# Mutational analysis of a nanobody designed against bacterial acylphosphatase

Target, bacterial acylphosphatase: MARKRVVTRVEGMVQGVYFRDYAQKEARGLDLSGWVRNRPDGTVEVVLEGEAEKVELMLAWLHTGSPQAEVKEVQVTEEQPLGDKTAFAIRYN

Starting nanobody, numbered sequentially along the chain: QVQLQESGGGLVQPGGSLRLSCAASGFTFSNSIMSWVRQAPGEGREWVSSIISRTGSTYYADSVKGRFTIARDNVKNTLYLLMDSLKSDDTAVYYCARYEPGQGYGSWGQGTQVTVSS

Predicted starting complex, target first:
Amino acid sequence: MARKRVVTRVEGMVQGVYFRDYAQKEARGLDLSGWVRNRPDGTVEVVLEGEAEKVELMLAWLHTGSPQAEVKEVQVTEEQPLGDKTAFAIRYN
Amino acid sequence: QVQLQESGGGLVQPGGSLRLSCAASGFTFSNSIMSWVRQAPGEGREWVSSIISRTGSTYYADSVKGRFTIARDNVKNTLYLLMDSLKSDDTAVYYCARYEPGQGYGSWGQGTQVTVSS
């Protein structure tokens, strides 16, 4: 199975709408590693690593986000997989 | 020209069932990631389910797991959403959408209304 790693920046009304809680739930349901965190500029950073098809499914989710979010853009940068096996987590800094 | 046309919506009682269809043309359906996304009045769009057309791999939002089934027919280029145990919270316009890796949703249908009235 091909592995994929992406670093994303999610723009829009995406903080204060439970975005991180929903992202953790969705990513863990897909068995993905990585993290989600708020950024000081109002965006949300989401890092994903895992099976390439599951990474794409999570990216599809990020384009809608949590029910109260208004996602305007998802900027995606692909990176080389790091072999990350950690559980997907919320980060606070 | 990419075309997506949803059908099968309607009015249903709580606990009822509906089957939505999305006829697709203008792209290679079997190489696509296809999604259902819904929008309730006064809310943003909510992802419901996706399927990878080539492999049949599926994923569901928690709010619909165990009640909805996404499926596709690569011969007829058709996406389906089988909805069982419908609740009032499922009332929304349901859109068929094609996800393009690295680019997001590039194509959307016009939507089909599902109304669950209690």

All structures and outcomes here reflect a prediction model's view of the interface and are not laboratory measurements.

## Round 1: R54G/S57G/Y105L

In the binder's CDR2, R54 forms a salt bridge with target E53, which S57 grazes; in CDR3, Y105 rests on target A60 and H63. The modelled interface after R54G/S57G/Y105L is plausibly far less stable, so the starting design remains the baseline. No reliable binding mode emerges. Lost charge pairing, a looser loop or the missing ring could each contribute.

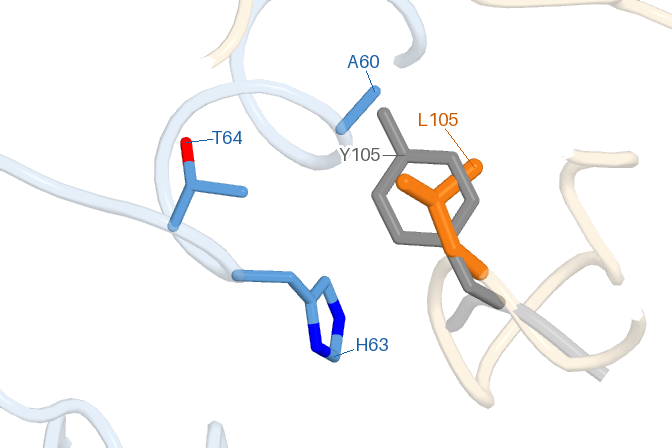
Y105L is overlaid on the earlier pose, with the old side chain gray, the new one orange and target A60, H63 and T64 blue. In every panel, a dashed line is a polar contact in that particular model; the discussion ignores those that don't recur across predictions.

## Round 2: G104Y

Binder G104, in CDR3, only brushes target H63. Swapping in G104Y gives a much weaker predicted binder, and the mutation is dropped. The variant cannot be placed with confidence. With Y105 adjacent, a second large ring may be hard to accommodate.

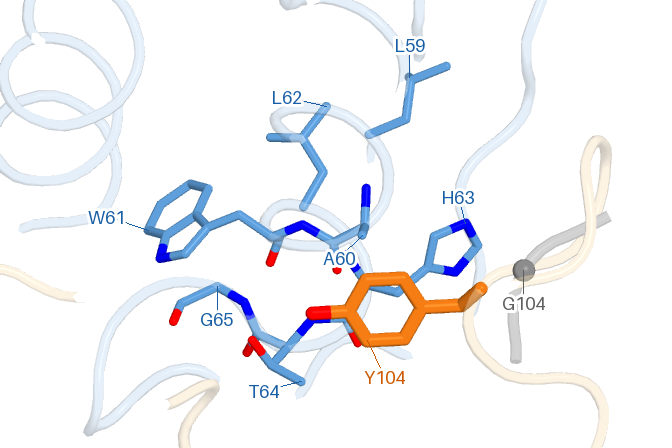
G104Y is overlaid on the earlier pose beside target L59 through G65.

## Round 3: T55S/G104Y/Y105K

Binder T55, in CDR2, grazes target E53, while G104 brushes target H63 and Y105 lies against A60 and H63. Against the baseline, T55S/G104Y/Y105K wins on predicted affinity by a wide margin and becomes the new baseline.

Y104 now covers target L59, V76 and E78 and hydrogen-bonds to E78. S55 hydrogen-bonds to target E53, and K105 only skims H63. Binder I33 gains target L57 and A60, while I52 loses L57. Since G104Y alone fares badly, the outcome depends on one or both accompanying mutations; removing the ring at 105 may let Y104 reach the target's strand.

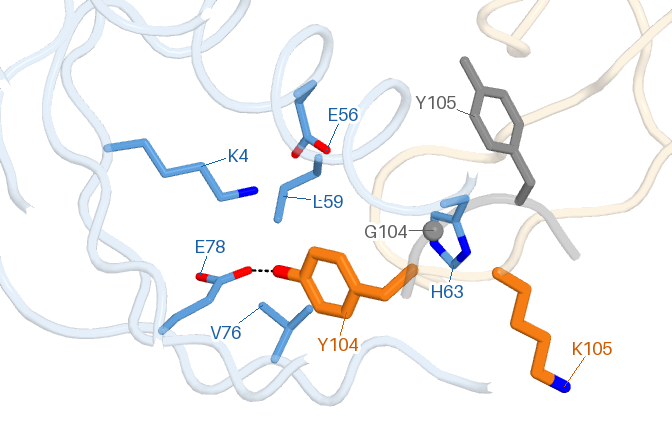
G104Y/Y105K is shown near target L59, H63, V76 and E78, with the old binder overlaid on the new pose.

## Round 4: Y99K

Binder Y99, in CDR3, hydrogen-bonds to target E56 and lies along the helix at E56, L59, A60 and H63. Given Y99K, predicted binding drops sharply, and Y99 stays. No dependable complex is obtained. Lysine could in principle pair with glutamate, but probably cannot replace the ring's broad packing.

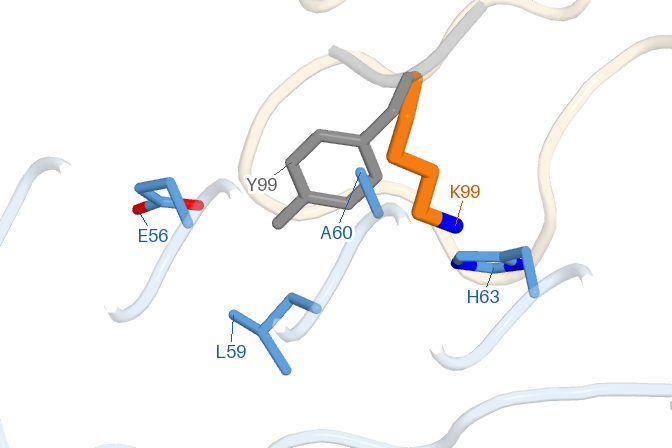
Y99K is overlaid on the earlier pose beside target E56, L59, A60 and H63.

## Round 5: I52L

Binder I52, in CDR2, sits against target E53. The I52L variant roughly keeps its predicted affinity and is not adopted. L52 additionally reaches target L57, while binder I33 loses target A60, suggesting an even trade between similar hydrophobic contacts.

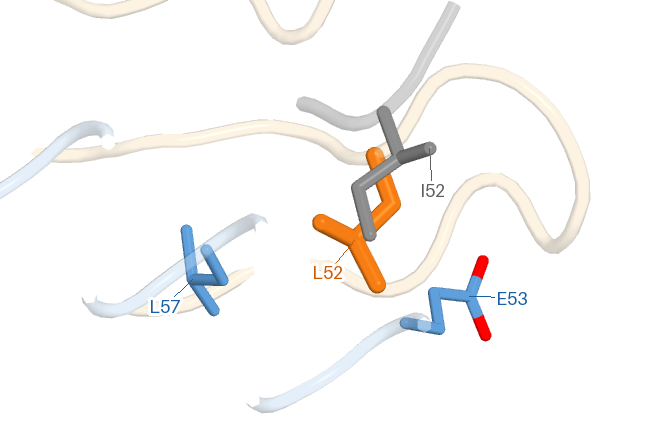
I52L is shown with target E53 and L57.

## Round 6: I33S/Y59P/G106S

Binder I33 (CDR1) contacts target E56, L57 and A60; Y59 (CDR2) covers target L30, K54 and L57; G106 (CDR3) grazes target H63. The computed interface after I33S/Y59P/G106S is plausibly much less stable, and the baseline stands. The binder finds no convincing placement. Stripping two large side chains from around target L57 is a likely cause, and proline may also distort the backbone.

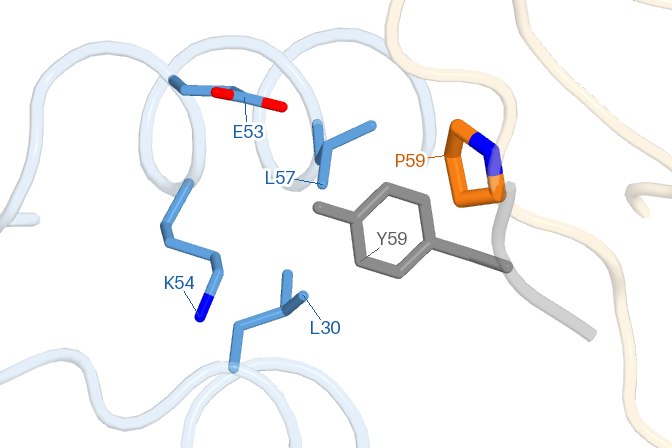
Y59P is shown with target L30, E53, K54 and L57.

## Round 7: Y99H

Binder Y99 spans target E56, L59, A60 and H63. With Y99H swapped in, the nanobody is predicted to bind more weakly, so tyrosine is retained. H99 preserves the hydrogen bond to target E56 but packs only against A60, which binder I33 no longer reaches. The hydrogen bond alone appears insufficient.

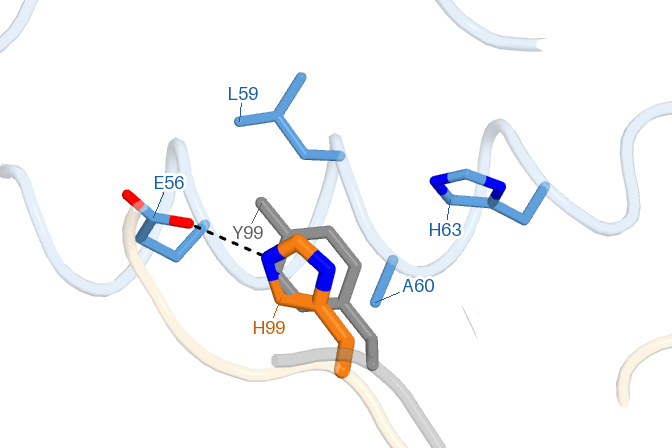
Y99H is shown with target E56, L59, A60 and H63.

## Round 8: P101L

Binder P101, in CDR3, leans on target E56. Against the baseline, P101L wins on predicted affinity and is carried forward. L101 touches the same glutamate, and binder W108 gains contact with target T64. The local contacts do not explain the gain, though releasing proline's constraint may help the loop settle.

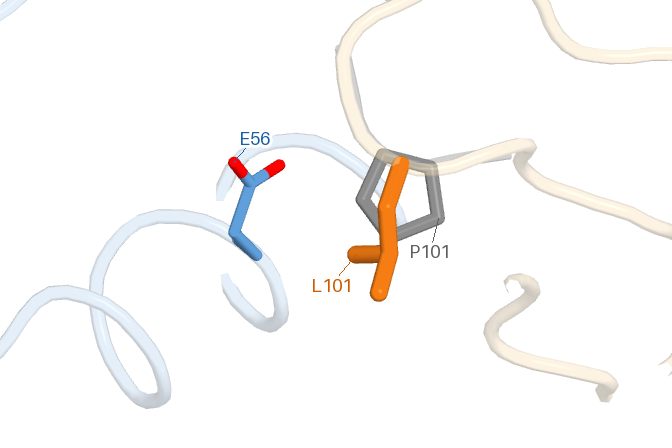
P101L is shown with target E56.

## Round 9: G106M

Binder G106 makes only glancing contact with target H63. Given G106M, predicted binding rises, and the mutation joins the baseline. M106 packs against that histidine, while binder Y99 loses it. The added nonpolar surface plausibly outweighs this and other losses, including a backbone hydrogen bond between binder R45 and target P67.

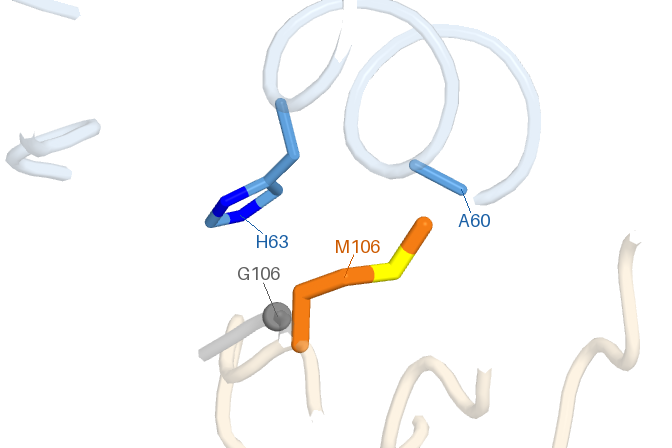
G106M is shown with target A60 and H63.

## Round 10: I33V/I52L/Q103S

Binder I33 contacts target E56 and L57, I52 meets target E53, and Q103 (CDR3) has no consistent partner. The I33V/I52L/Q103S variant approximately keeps its computed affinity, leaving the baseline unchanged. V33 exchanges target L57 for A60, L52 picks up L57, and S103 remains unengaged. These conservative changes seem merely to redistribute packing.

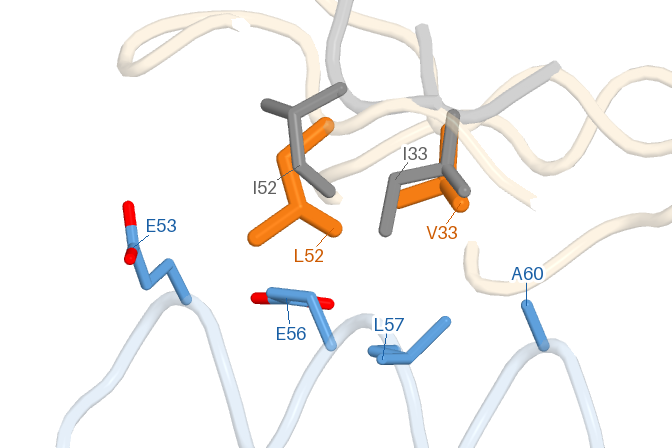
I33V/I52L is shown with target E53, E56, L57 and A60.

## Round 11: I33K/S55N/Y99H

Binder I33 lies on target E56 and L57, S55 now only brushes target E53, and Y99 engages target E56, L59 and A60. The modelled interface after I33K/S55N/Y99H is plausibly far less stable, and the set is discarded. No trustworthy arrangement results. A charge beside target L57 may compound the cost of Y99H, although the effects are not separated.

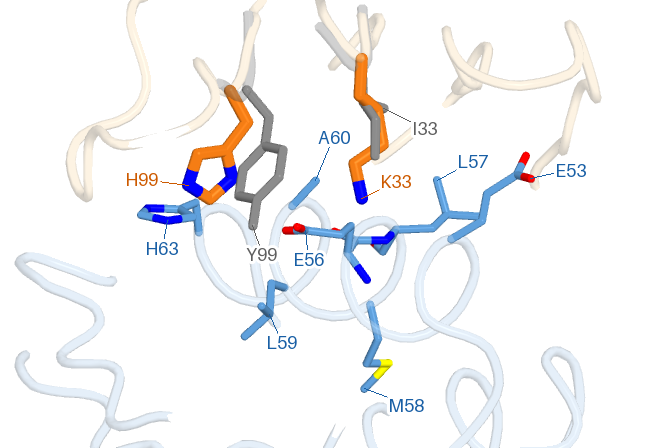
I33K/Y99H is overlaid on the earlier pose near target E56, L57, L59 and A60.

## Round 12: Y99H

With L101 and M106 present, binder Y99 still hydrogen-bonds to target E56 and covers E56, L59 and A60. Swapping in Y99H again yields a weaker predicted binder, and the baseline holds. H99 retains the hydrogen bond and target A60 but loses packing against E56 and L59. A new contact from binder M106 to A60 apparently cannot compensate for the smaller ring.

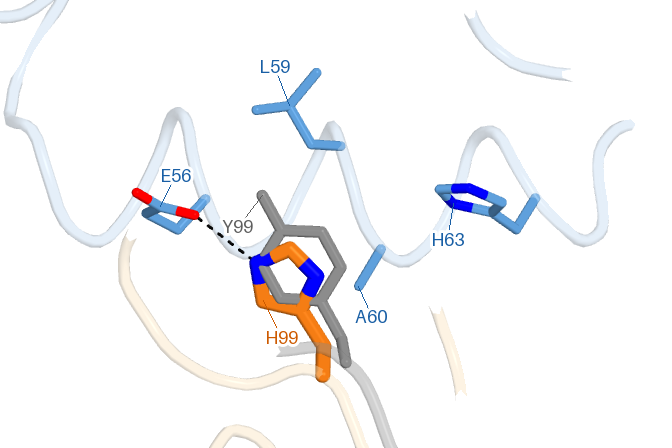
Y99H is shown beside target E56, L59, A60 and H63.

## Round 13: Y99H/L101P/Y104P

Binder Y99 and L101 share target E56. Y104 covers target L59, V76 and E78, hydrogen-bonding to K4 and E78 and, through its backbone, to H63. Against the baseline, Y99H/L101P/Y104P loses heavily on predicted affinity and is set aside.

P104 keeps the backbone bond but shifts to target E73 and V74. H99 rests only on target H63, and P101 scarcely reaches E56. Losing both tyrosines probably displaces CDR3 from the surface around target L59.

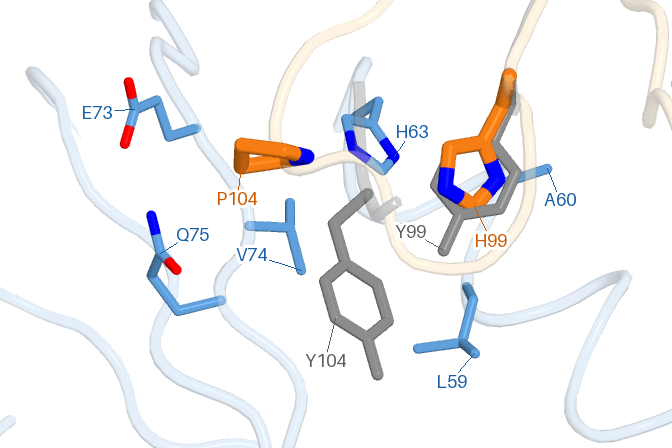
Y99H/Y104P is shown near target L59, H63, E73 and V74, with the old binder overlaid on the new pose.

## Round 14: S50V/I52K/Y99M

Binder S50 (CDR2) skims target L57, I52 contacts target E53, and Y99 engages target E56, L59 and A60. Given S50V/I52K/Y99M, expected binding drops steeply, and none is kept.

V50 and K52 both reach target L57, and K52 forms a salt bridge with E56. M99 holds target L59 and A60 but loses E56, as does binder L101, and the salt bridge from binder D62 to target K25 disappears. The new contacts seemingly fail to replace the old, though no single mutation can be blamed.

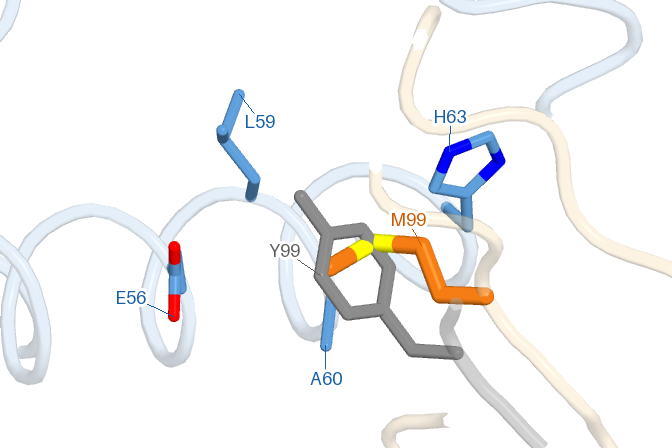
Y99M is shown with target E56, L59, A60 and H63.

## Round 15: I52V/Y59W/L101K

Binder I52 meets target E53, Y59 covers target L30, K54 and L57, and L101 leans on target E56. The I52V/Y59W/L101K variant keeps about the same predicted affinity, so the baseline stays. V52 adds target L57, W59 moves onto target G29 and L30 and hydrogen-bonds to E26, and K101 touches E56 without a salt bridge. Gains and losses plausibly cancel.

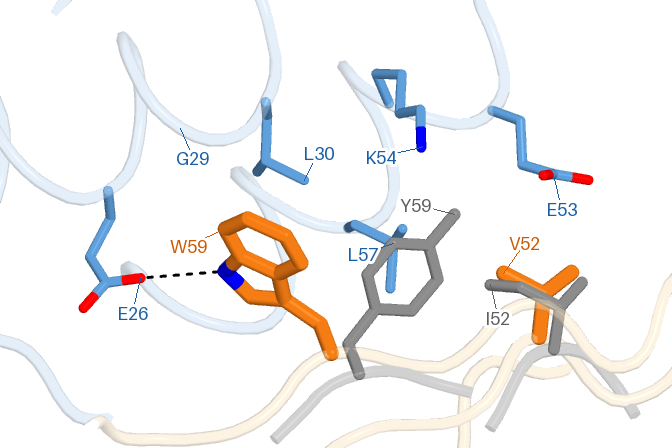
I52V/Y59W is shown with target E26, G29, L30, E53, K54 and L57.

## Round 16: S57K/Y99S/G102P

Binder S57 has no persistent partner, Y99 engages target E56, L59 and A60, and the backbone of G102 (CDR3) hydrogen-bonds to target E56. The computed interface after S57K/Y99S/G102P is plausibly much less stable, and the variant is dropped. S99 merely grazes target A60, while K57 and P102 make no lasting contact. Losing the ring and both hydrogen bonds to E56 is the likely explanation.

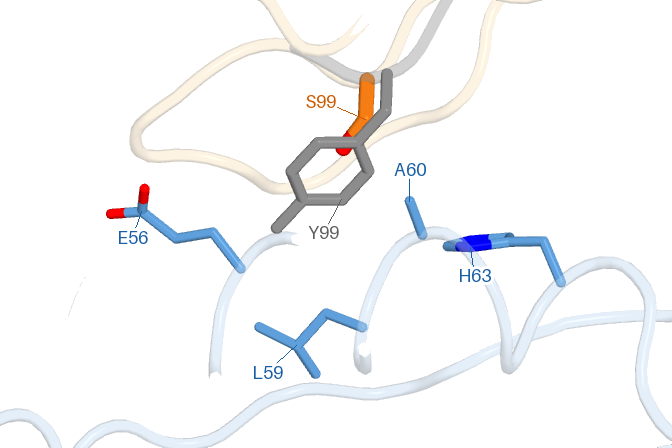
Y99S is shown with target E56, L59, A60 and H63.

## Final design and target preferences

The best design, reached in round 9, carries T55S/P101L/G104Y/Y105K/G106M. It is predicted to bind far better than the starting nanobody, with a confidently modelled interface.

Final sequence: QVQLQESGGGLVQPGGSLRLSCAASGFTFSNSIMSWVRQAPGEGREWVSSIISRSGSTYYADSVKGRFTIARDNVKNTLYLLMDSLKSDDTAVYYCARYELGQYKMSWGQGTQVTVSS

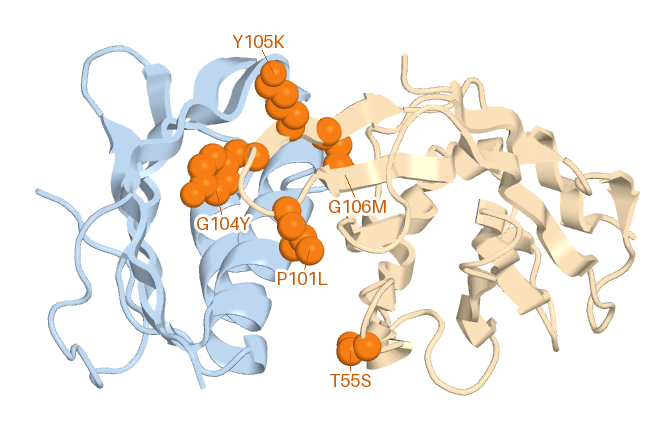
The final complex shows the target in pale blue, the binder in pale orange and the mutated side chains as orange spheres.

The predictions favor two CDR3 tyrosines that combine packing with hydrogen bonding: Y99 against target E56, L59 and A60, and Y104 against target L59, V76 and E78. Y104 is favored only in the company of S55 and K105, whose separate roles are unresolved. Leucine is preferred to proline at binder position 101, and methionine to glycine at 106, opposite target H63.

Binder positions 33, 52 and 59 suit hydrophobic or aromatic side chains around target L30 and L57, and tolerate conservative exchanges without predicted gain. The framework adds W47 against target W61 and T64, and D62 paired with target K25.

The predictions argue against replacing Y99, even with a positive charge near target E56, and against introducing G104Y alone. Combinations placing serine or lysine at binder position 33, or proline at 59, 102 or 104, are also disfavored, although none of those mutations is tested singly.